# Antibody Fv design against a Streptomyces zinc-ribbon domain-containing protein

The site posed a problem of mixed chemistry: acidic loop residues lay among aromatic and aliphatic side chains, and a binder had to cover the nonpolar surface without stranding polar groups away from water. The target was a zinc-ribbon domain-containing protein from an unclassified Streptomyces, possibly a single domain of it. All structures and binding outcomes here were computed, and none came from an assay.

Target sequence: MTRRTRFLVNEHPVIAAQWHPELNTELNLTLIGPGSHKSAFWQCDEGHVWQAQIHSLVAGTGCPQCAGYVPRGRAMRSQQPSMRDGCR

Starting Fv: VH: QVQLVQSGAEVKKPGSSVKVSCKASGGLFSSAKYSWVRQAPGQGLEWMGGIYIFPRKTNYAQKFQGRVTITADESTSTAYMELSSLRSEDTAVYYCARTKGKRAAFAFWGQGTLVTVSS VL: DIVMTQSPDSLAVSLGERATINCKSSQSVLYFLDNKNLLAWYQQKPGQPPKLLIYWASTRASGVPDRFSGSGSGTDFTLTISSLQAEDVAVYYCQQSYSLTPTFGQGTKVEIK

Backbone model:
């Protein structure tokens, strides 16, 4: 049992809404804090899927595809240089 | 615009396997989920399984668990569905489908592949 | 698995009249994070793949005529064709994407009376 008083779903609902509903089966979103260093899978409104640490999204990192970052190989990882609101 | 083109019709004997291909174009292949949906003659639609290309995560309907294998080849932008231990009840049109947007339904469909299983 | 039940199984409607198709899910398909009902409607004509009409219960897909509308929430959903046209003769399916295993209703055949 954790004694957490800060939760991602409460403090950052827009970020929490990007949580991938199918790919995070080892994590419980409702128990995640905004400063967590855990990696999770995210999905933007355009359907793009990426992996990034929770605190990175809280710090302003968003969907790399919508930010115009060109993906390398099969995966877009948390390598984007800046936050963008291009996912709509 | 996303287009999905499937391999041609097949006639198979009971007990054999079939592998259907679905070549995608017009979208980012690696950021998508591809699903397989079948339809027996005169029957409804039945989801079989799907794959997120990234991170190569598959899931299957319980009915097909152990008989179906879904794979993908990023170099050719092609998804595959293999169904083993075929029975006459597996005679159907097999569709590949792709979602558009977050948790949206199947917006893009292949033309379908008829698989006939007969002795 | 979430069971999707459509009614009626078939429906005959005069040209220009309203057609109504119902879909019921065995459990709620309302997703709590974004309050979206993860329910879609498809049209399928003979020899063709299904065509997406409605997603999120009430949002029309691109290129779908205004006469198609979806409504409902939770477990009870409706597809309405406000003025049936000859080209609307087809089988219609509802589908949930709430669970990890998407499931379809059994279909409703719409014909001209």
């Amino acid at each position: 049992m954790t004694r957490r008083t800060r939760f991602l779903v409460n403090e950052h609902p827009v970020i929490a809404a990007q949580w991938h509903p199918e790919l995070n089966t080892e994590l419980n979103l409702t128990l995640i804090g905004p400063g967590s260093h855990k990696s999770a899978f995210w999905q933007c409104d355009e359907g793009h899927v990426w992996q990034a640490q929770i605190h990175s999204l809280v710090a302003g990192t968003g969907c790399p595809q919508c930010a115009g970052y060109v993906p390398r190989g099969r995966a877009m990882r948390s390598q984007q240089p800046s936050m963008r609101d291009g996912c709509r | 615009q996303v287009q999905l083109v499937q391999s041609g019709a097949e006639v198979k004997k009971p007990g054999s396997s079939v592998k259907v291909s679905c070549k995608a174009s017009g979208g980012l292949f690696s950021s998508a989920k591809y699903s397989w949906v079948r339809q027996a003659p005169g029957q409804g639609l039945e989801w079989m399984g799907g794959i997120y290309i990234f991170p190569r995560k598959t899931n299957y309907a319980q009915k097909f668990q152990g008989r179906v294998t879904i794979t993908a080849d990023e170099s050719t932008s092609t998804a595959y569905m293999e169904l083993s231990s075929l029975r006459s009840e597996d005679t159907a049109v097999y569709y590949c489908a792709r979602t558009k947007g977050k948790r949206a339904a199947f917006a893009f469909w292949g033309q379908g592949t008829l698989v006939t299983v007969s002795s | 698995d979430i069971v999707m039940t459509q009614s009626p199984d078939s429906l005959a409607v005069s040209l220009g009249e309203r057609a109504t198709i119902n879909c019921k899910s065995s459990q709620s398909v309302l997703y709590f994070l974004d309050n979206k009902n993860l329910l879609a409607w498809y049209q399928q004509k003979p020899g063709q793949p299904p065509k997406l009409l409605i997603y999120w219960a009430s949002t029309r897909a691109s290129g779908v005529p205004d006469r198609f509308s979806g409504s409902g929430s939770g477990t009870d959903f409706t597809l309405t064709i406000s003025s049936l046209q000859a080209e609307d003769v087809a089988v219609y399916y509802c589908q949930q994407s709430y669970s990890l295993t998407p499931t379809f209703g059994q279909g409703t055949k719409v014909e001209i009376k």

Numbering is sequential along each chain and follows no antibody scheme. Binder residues are marked VH or VL, and unmarked residues belong to the target. Each step was made on the running best and compared with it.

Step 1. VH T99R replaced a CDR-H3 threonine that had no lasting contact with the target. The modelled interface improved, and the variant became the running best. VH Arg99 formed a salt bridge with Glu22, already the partner of VH Lys33. Reaching this carboxylate probably outweighed the loss of CDR-H3 contacts with Cys44 and Pro21.

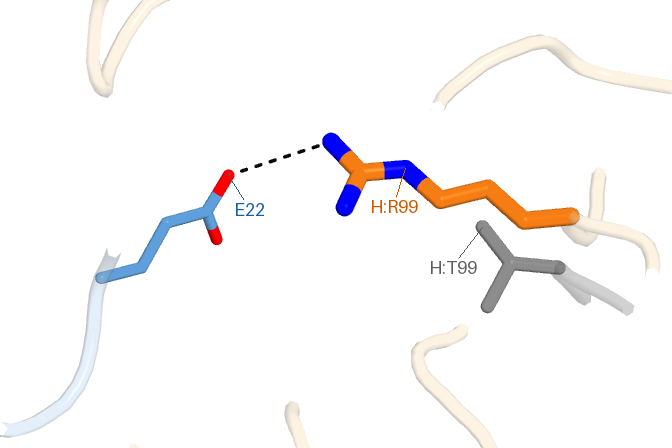
VH T99R is shown with Glu22, with the old side chain gray, the new one orange and the target blue, as in all close-ups. Dashes in these pictures mark polar contacts in a single prediction; a bond that most other predictions lack is treated as absent in the text.

Step 2. In VH S31N+R99T+A107E, VH Ser31 had rested against His48, VH Arg99 had paired with Glu22, and VH Ala107 had made no steady contact. The combination was predicted to impair binding and was dropped. VH Asn31 added hydrogen bonds to the Val49 backbone and Gln65, while VH Thr99 and VH Glu107 engaged nothing. Given step 1, the lost salt bridge was the likeliest cause.

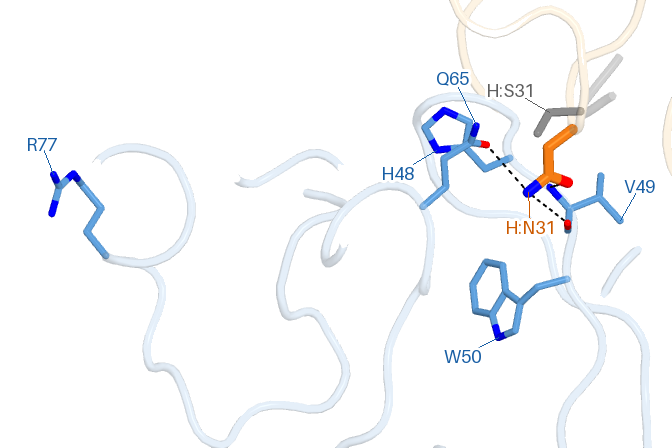
VH S31N is shown with His48, Val49, Trp50, Gln65 and Arg77.

Step 3. VH S31G+Y52R with VL L33N changed both chains. VH Ser31 had touched His48, VH Tyr52 had hydrogen-bonded to His20 and Glu22 and leaned on Leu23, and VL Leu33 had covered Ala16, Ala17 and Leu29. The modelled interface deteriorated sharply, and the Fv could no longer be placed reliably. Losing both aromatic and aliphatic packing may have been responsible, but the mutations could not be separated.

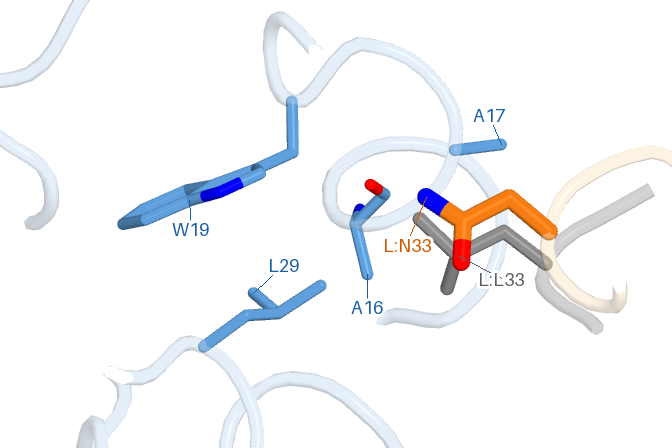
VL L33N, overlaid on the earlier design's pose, is shown with Ala16, Ala17, Trp19 and Leu29.

Step 4. VH Y52T with VL Y31V+S99G replaced the same VH tyrosine, along with VL Tyr31, which lay against Pro21, and VL Ser99, which grazed Glu22. This set was predicted to destabilize the complex severely. No dependable binding orientation emerged. The smaller side chains may together have left the loop from His20 to Leu23 poorly supported.

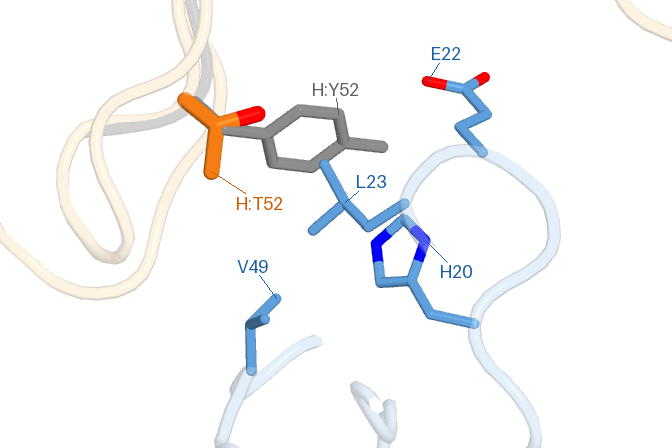
VH Y52T, overlaid on the earlier design's pose, is shown with His20, Glu22, Leu23 and Val49.

Step 5. VH Y52H changed only the CDR-H2 tyrosine that met His20, Glu22 and Leu23. It was expected to enhance affinity and was carried forward. VH His52 kept the hydrogen bond to Glu22 and the packing against Glu22 and Leu23, but let go of His20. A compact ring able to donate a hydrogen bond may have fitted better, although the contacts alone did not explain the gain.

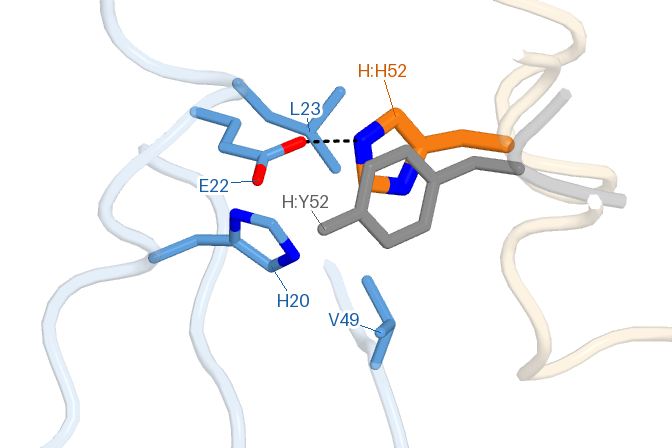
VH Y52H is shown with His20, Glu22, Leu23 and Val49.

Step 6. Of the residues replaced in VH F29D+S31N+A105V, only VH Ser31 had a steady contact, with His48. Together the mutations were predicted to stabilize the complex, and all joined the running best. VH Asn31 hydrogen-bonded to the Val49 backbone and Gln65, while VH Asp29 and VH Val105 stayed clear of the target. Elsewhere, VH Lys57 gained a hydrogen bond to Thr25 and VL Leu33 met Ala17, though VH Leu28 left Gln65. The benefit could not be assigned to any one mutation.

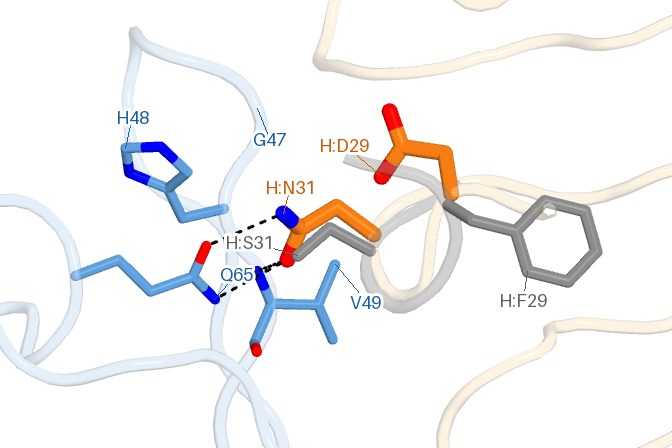
VH S31N and VH F29D are shown with Gly47, His48, Val49 and Gln65.

Step 7. VH F54Y added a hydroxyl to the CDR-H2 ring that lay against Phe41, Val49, Trp50 and Gln51. The mutation was predicted to be harmless but no help, so phenylalanine stayed. VH Tyr54 kept these contacts except Gln51, suggesting that the ring mattered and the hydroxyl added little.

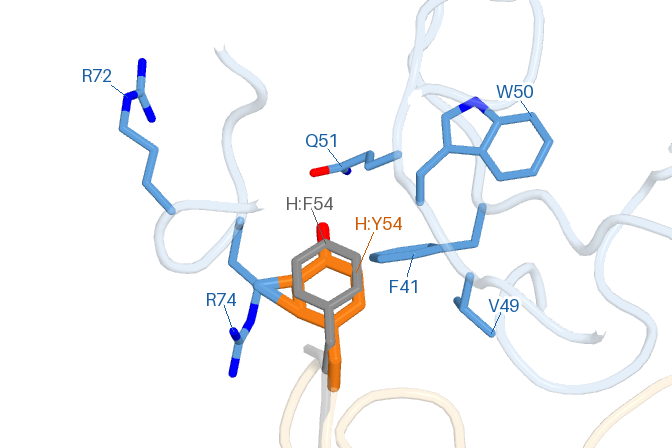
VH F54Y is shown with Phe41, Val49, Trp50, Gln51, Arg72 and Arg74.

Step 8. VH K33L+R99E+K102L replaced three basic residues. VH Lys33 and VH Arg99 had paired with Glu22, while VH Lys102 had paired with Asp45, touched Gln43 and hydrogen-bonded to the Ala17 backbone. Affinity was expected to fall steeply, and the set was discarded. VH Leu33 only brushed Glu22, VH Glu99 put a negative charge beside it, and VH Leu102 made no lasting contact. Lost charge pairing and new repulsion probably acted together.

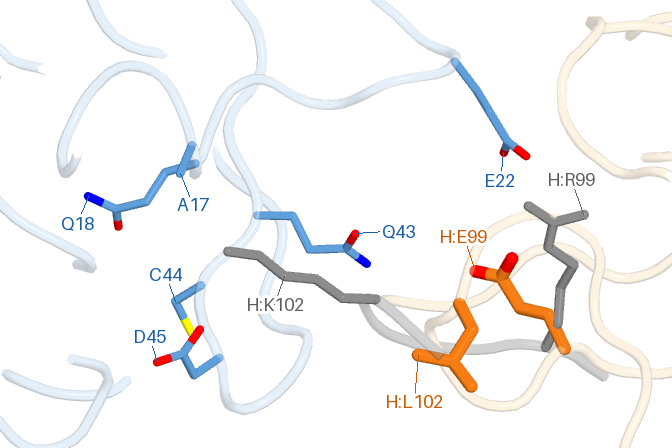
VH K102L and VH R99E are shown with Ala17, Gln18, Glu22, Gln43, Cys44 and Asp45.

Step 9. VH P55D replaced the proline nestled against Leu23 and Phe41. This single mutation was predicted to be very harmful. VH Asp55 made only glancing contact with Leu23 and Arg77. VH Phe54 left Trp50 and gained Arg77, and both the bond from VH Lys57 to Thr25 and the salt bridge from VH Arg99 to Glu22 disappeared. A carboxylate probably suited this nonpolar patch poorly, and proline may also have held CDR-H2 in shape.

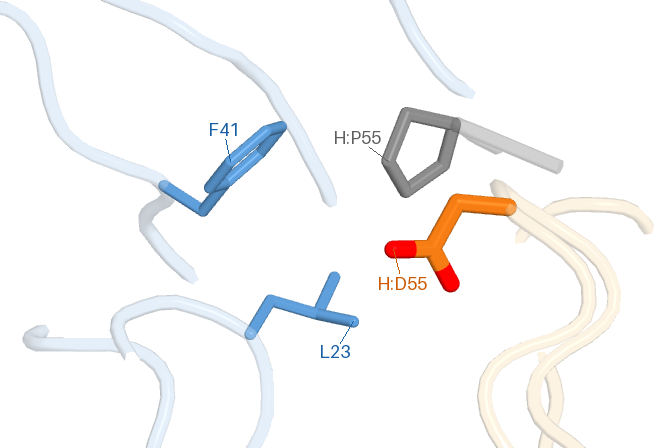
VH P55D is shown with Leu23 and Phe41.

Step 10. VH K102E reversed the charge of the lysine that engaged Asp45, Gln43 and the Ala17 backbone. It was predicted to impair binding and was not kept. VH Glu102 lost those interactions and sat near the like-charged Asp45. A carboxylate could presumably replace neither the positive charge nor the hydrogen-bond donor.

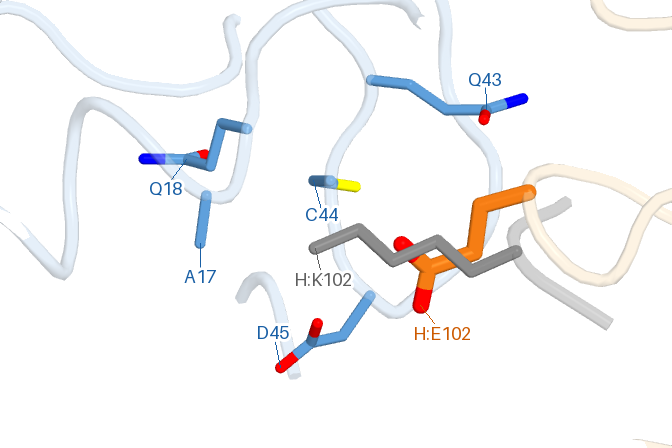
VH K102E is shown with Ala17, Gln18, Gln43, Cys44 and Asp45.

Step 11. VH F54K exchanged the ring covering Phe41, Val49, Trp50 and Gln51 for a flexible, charged chain. The modelled interface deteriorated. VH Lys54 merely skimmed Val49, and VH Lys57 lost its bond to Thr25. Since tyrosine had been tolerated here, the missing aromatic surface was the likely reason.

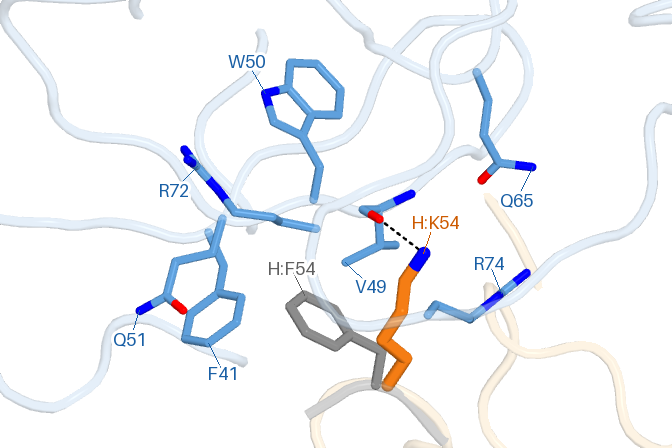
VH F54K is shown with Phe41, Val49, Trp50, Gln51, Gln65, Arg72 and Arg74.

Step 12. VL L100R replaced a CDR-L3 leucine that rested against Glu22. Predicted binding was essentially unchanged, and leucine was retained. VL Arg100 touched Glu22 and Thr25 without forming a salt bridge. With VH Lys33 and VH Arg99 already paired to Glu22, another positive charge may have had little to add.

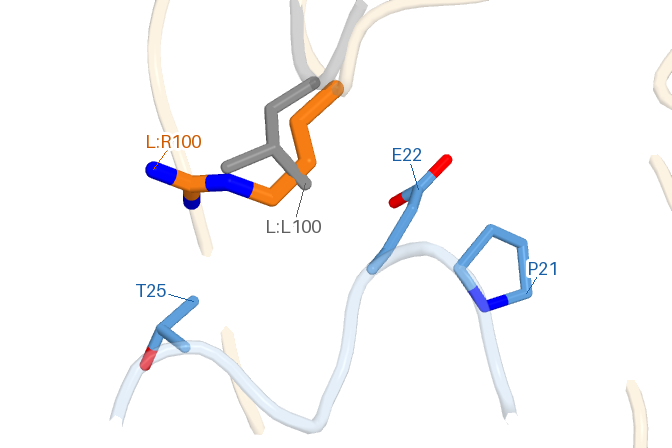
VL L100R is shown with Pro21, Glu22 and Thr25.

Step 13. VH N31S restored serine where asparagine had touched His48 and hydrogen-bonded to the Val49 backbone and Gln65. The change was predicted to be neutral, and the running best kept asparagine. VH Ser31 held His48 and the Val49 backbone but not Gln65. The Gln65 bond therefore seemed dispensable, and asparagine alone was unlikely to explain step 6.

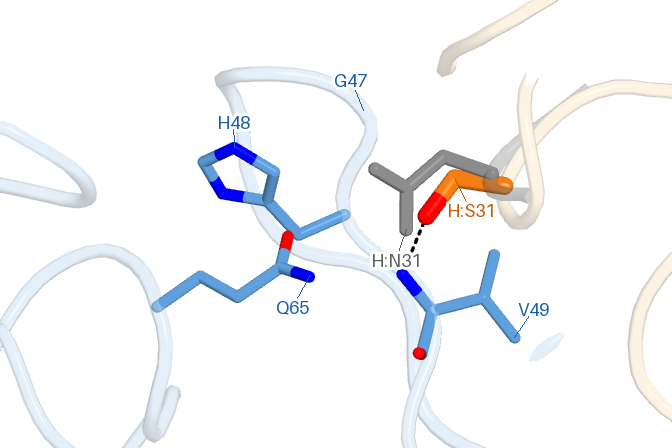
VH N31S is shown with Gly47, His48, Val49 and Gln65.

Step 14. VH K102D put a short acidic residue in place of the lysine that reached Asp45, Gln43 and the Ala17 backbone. The mutation was expected to reduce affinity. VH Asp102 made no stable contact, not even a close approach to Asp45. Read with step 10, this suggested that losing the lysine's interactions was costly even without direct repulsion.

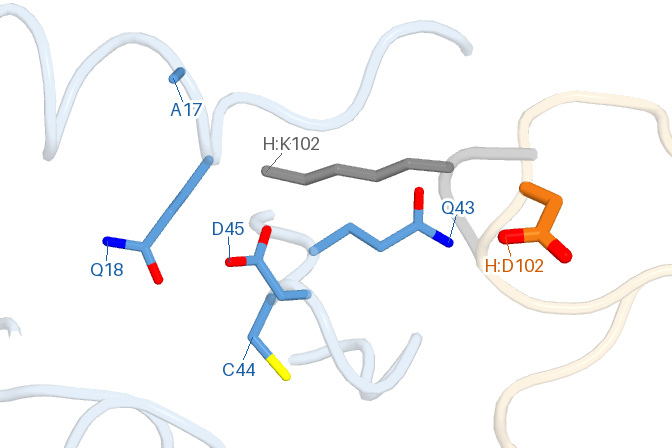
VH K102D is shown with Ala17, Gln18, Gln43, Cys44 and Asp45.

Step 15. VH N31Y with VL Y31H+F32N altered both CDR1 loops. VH Asn31 had bonded to the Val49 backbone and Gln65, VL Tyr31 had lightly touched Trp19 and Pro21, and VL Phe32 had grazed Leu29 and Thr30. The combination was predicted to destabilize the complex greatly. VH Tyr31 lay against His48, Val49 and Gln65 without hydrogen bonds, and both new VL residues lost contact. The Fv shifted, pulling VH Phe54 from Trp50 and VL Leu33 from Leu29. Added VH bulk, lost VL rings or both could have been responsible.

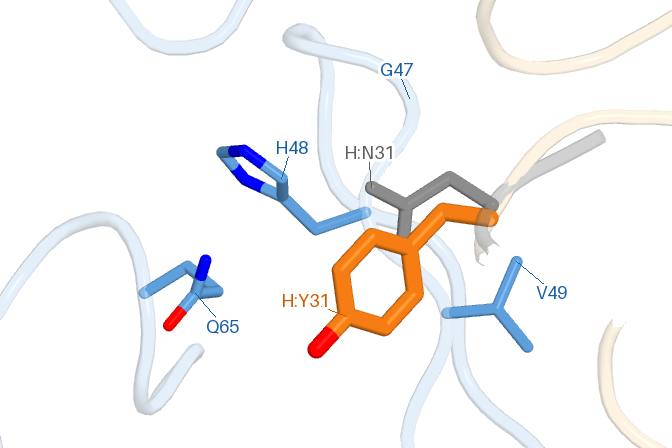
VH N31Y is shown with Gly47, His48, Val49 and Gln65.

Step 16. VH H52Y returned tyrosine to the position where histidine had bonded to Glu22 and touched Leu23. This was predicted to be harmful, in agreement with step 5, and histidine stayed. VH Tyr52 kept those contacts and added His20, while VL Leu33 lost Ala17. The larger ring may have disturbed the wider fit despite touching more of the target.

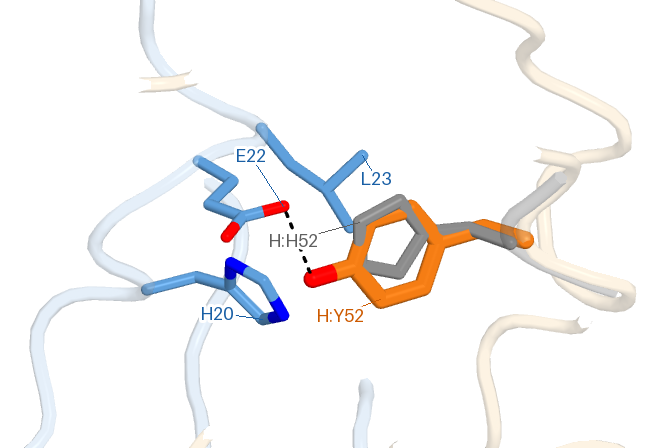
VH H52Y is shown with His20, Glu22 and Leu23.

Step 17. VH S30Y enlarged a CDR-H1 serine with no persistent target contact. The modelled interface neither improved nor deteriorated appreciably, and the mutation was left out. VH Tyr30 reached Pro71 and Met76, which lay outside the main site and apparently offered little.

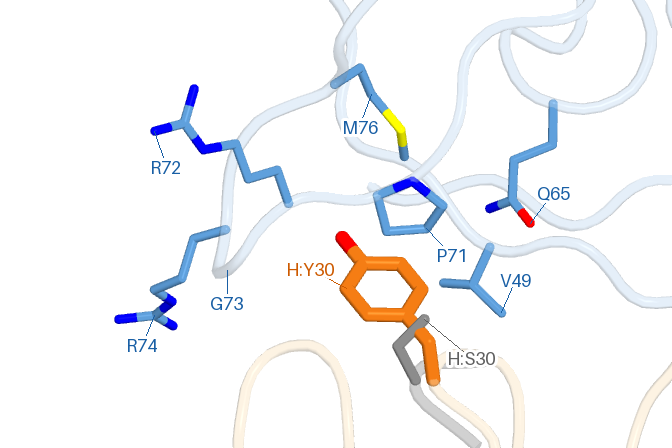
VH S30Y is shown with Val49, Gln65, Pro71, Arg72, Gly73, Arg74 and Met76.

The best design overall came from step 6 and carried VH F29D+S31N+Y52H+T99R+A105V. Its interface was modelled with confidence, and it was predicted to bind far better than the starting Fv.

Final Fv: VH: QVQLVQSGAEVKKPGSSVKVSCKASGGLDSNAKYSWVRQAPGQGLEWMGGIHIFPRKTNYAQKFQGRVTITADESTSTAYMELSSLRSEDTAVYYCARRKGKRAVFAFWGQGTLVTVSS VL: DIVMTQSPDSLAVSLGERATINCKSSQSVLYFLDNKNLLAWYQQKPGQPPKLLIYWASTRASGVPDRFSGSGSGTDFTLTISSLQAEDVAVYYCQQSYSLTPTFGQGTKVEIK

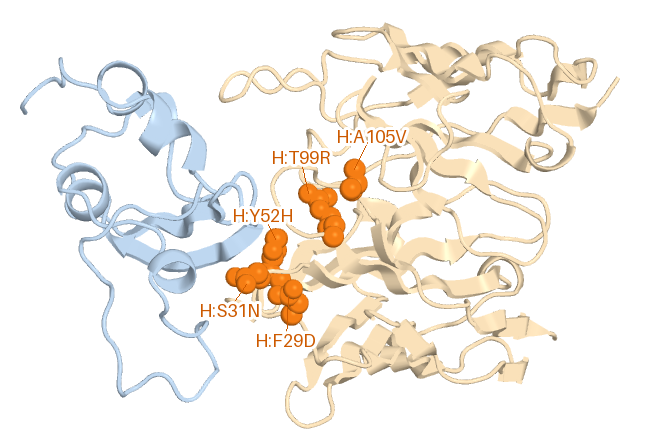
The final complex is shown with the target pale blue, the binder pale orange and the side chains that differ from the start as orange spheres.

The predictions favored positive side chains that reached the target's carboxylates: VH Arg99 alongside VH Lys33 at Glu22, and VH Lys102 at Asp45. Histidine was preferred to tyrosine at VH 52, beside Glu22 and Leu23. The nonpolar surface favored an aromatic ring at VH 54, over Phe41, Val49 and Trp50, and proline at VH 55, against Leu23 and Phe41. Either serine or asparagine served at VH 31, bonding to the Val49 backbone. VH Lys33, VL Leu33 and the VL rings at 31 and 32 were changed only in combinations, so the case for keeping them was less certain. The predictions argued against acids near Glu22 or Asp45, lysine at VH 54 and aspartate at VH 55, and gave no reward for extra contacts from VH Tyr30 or VL Arg100.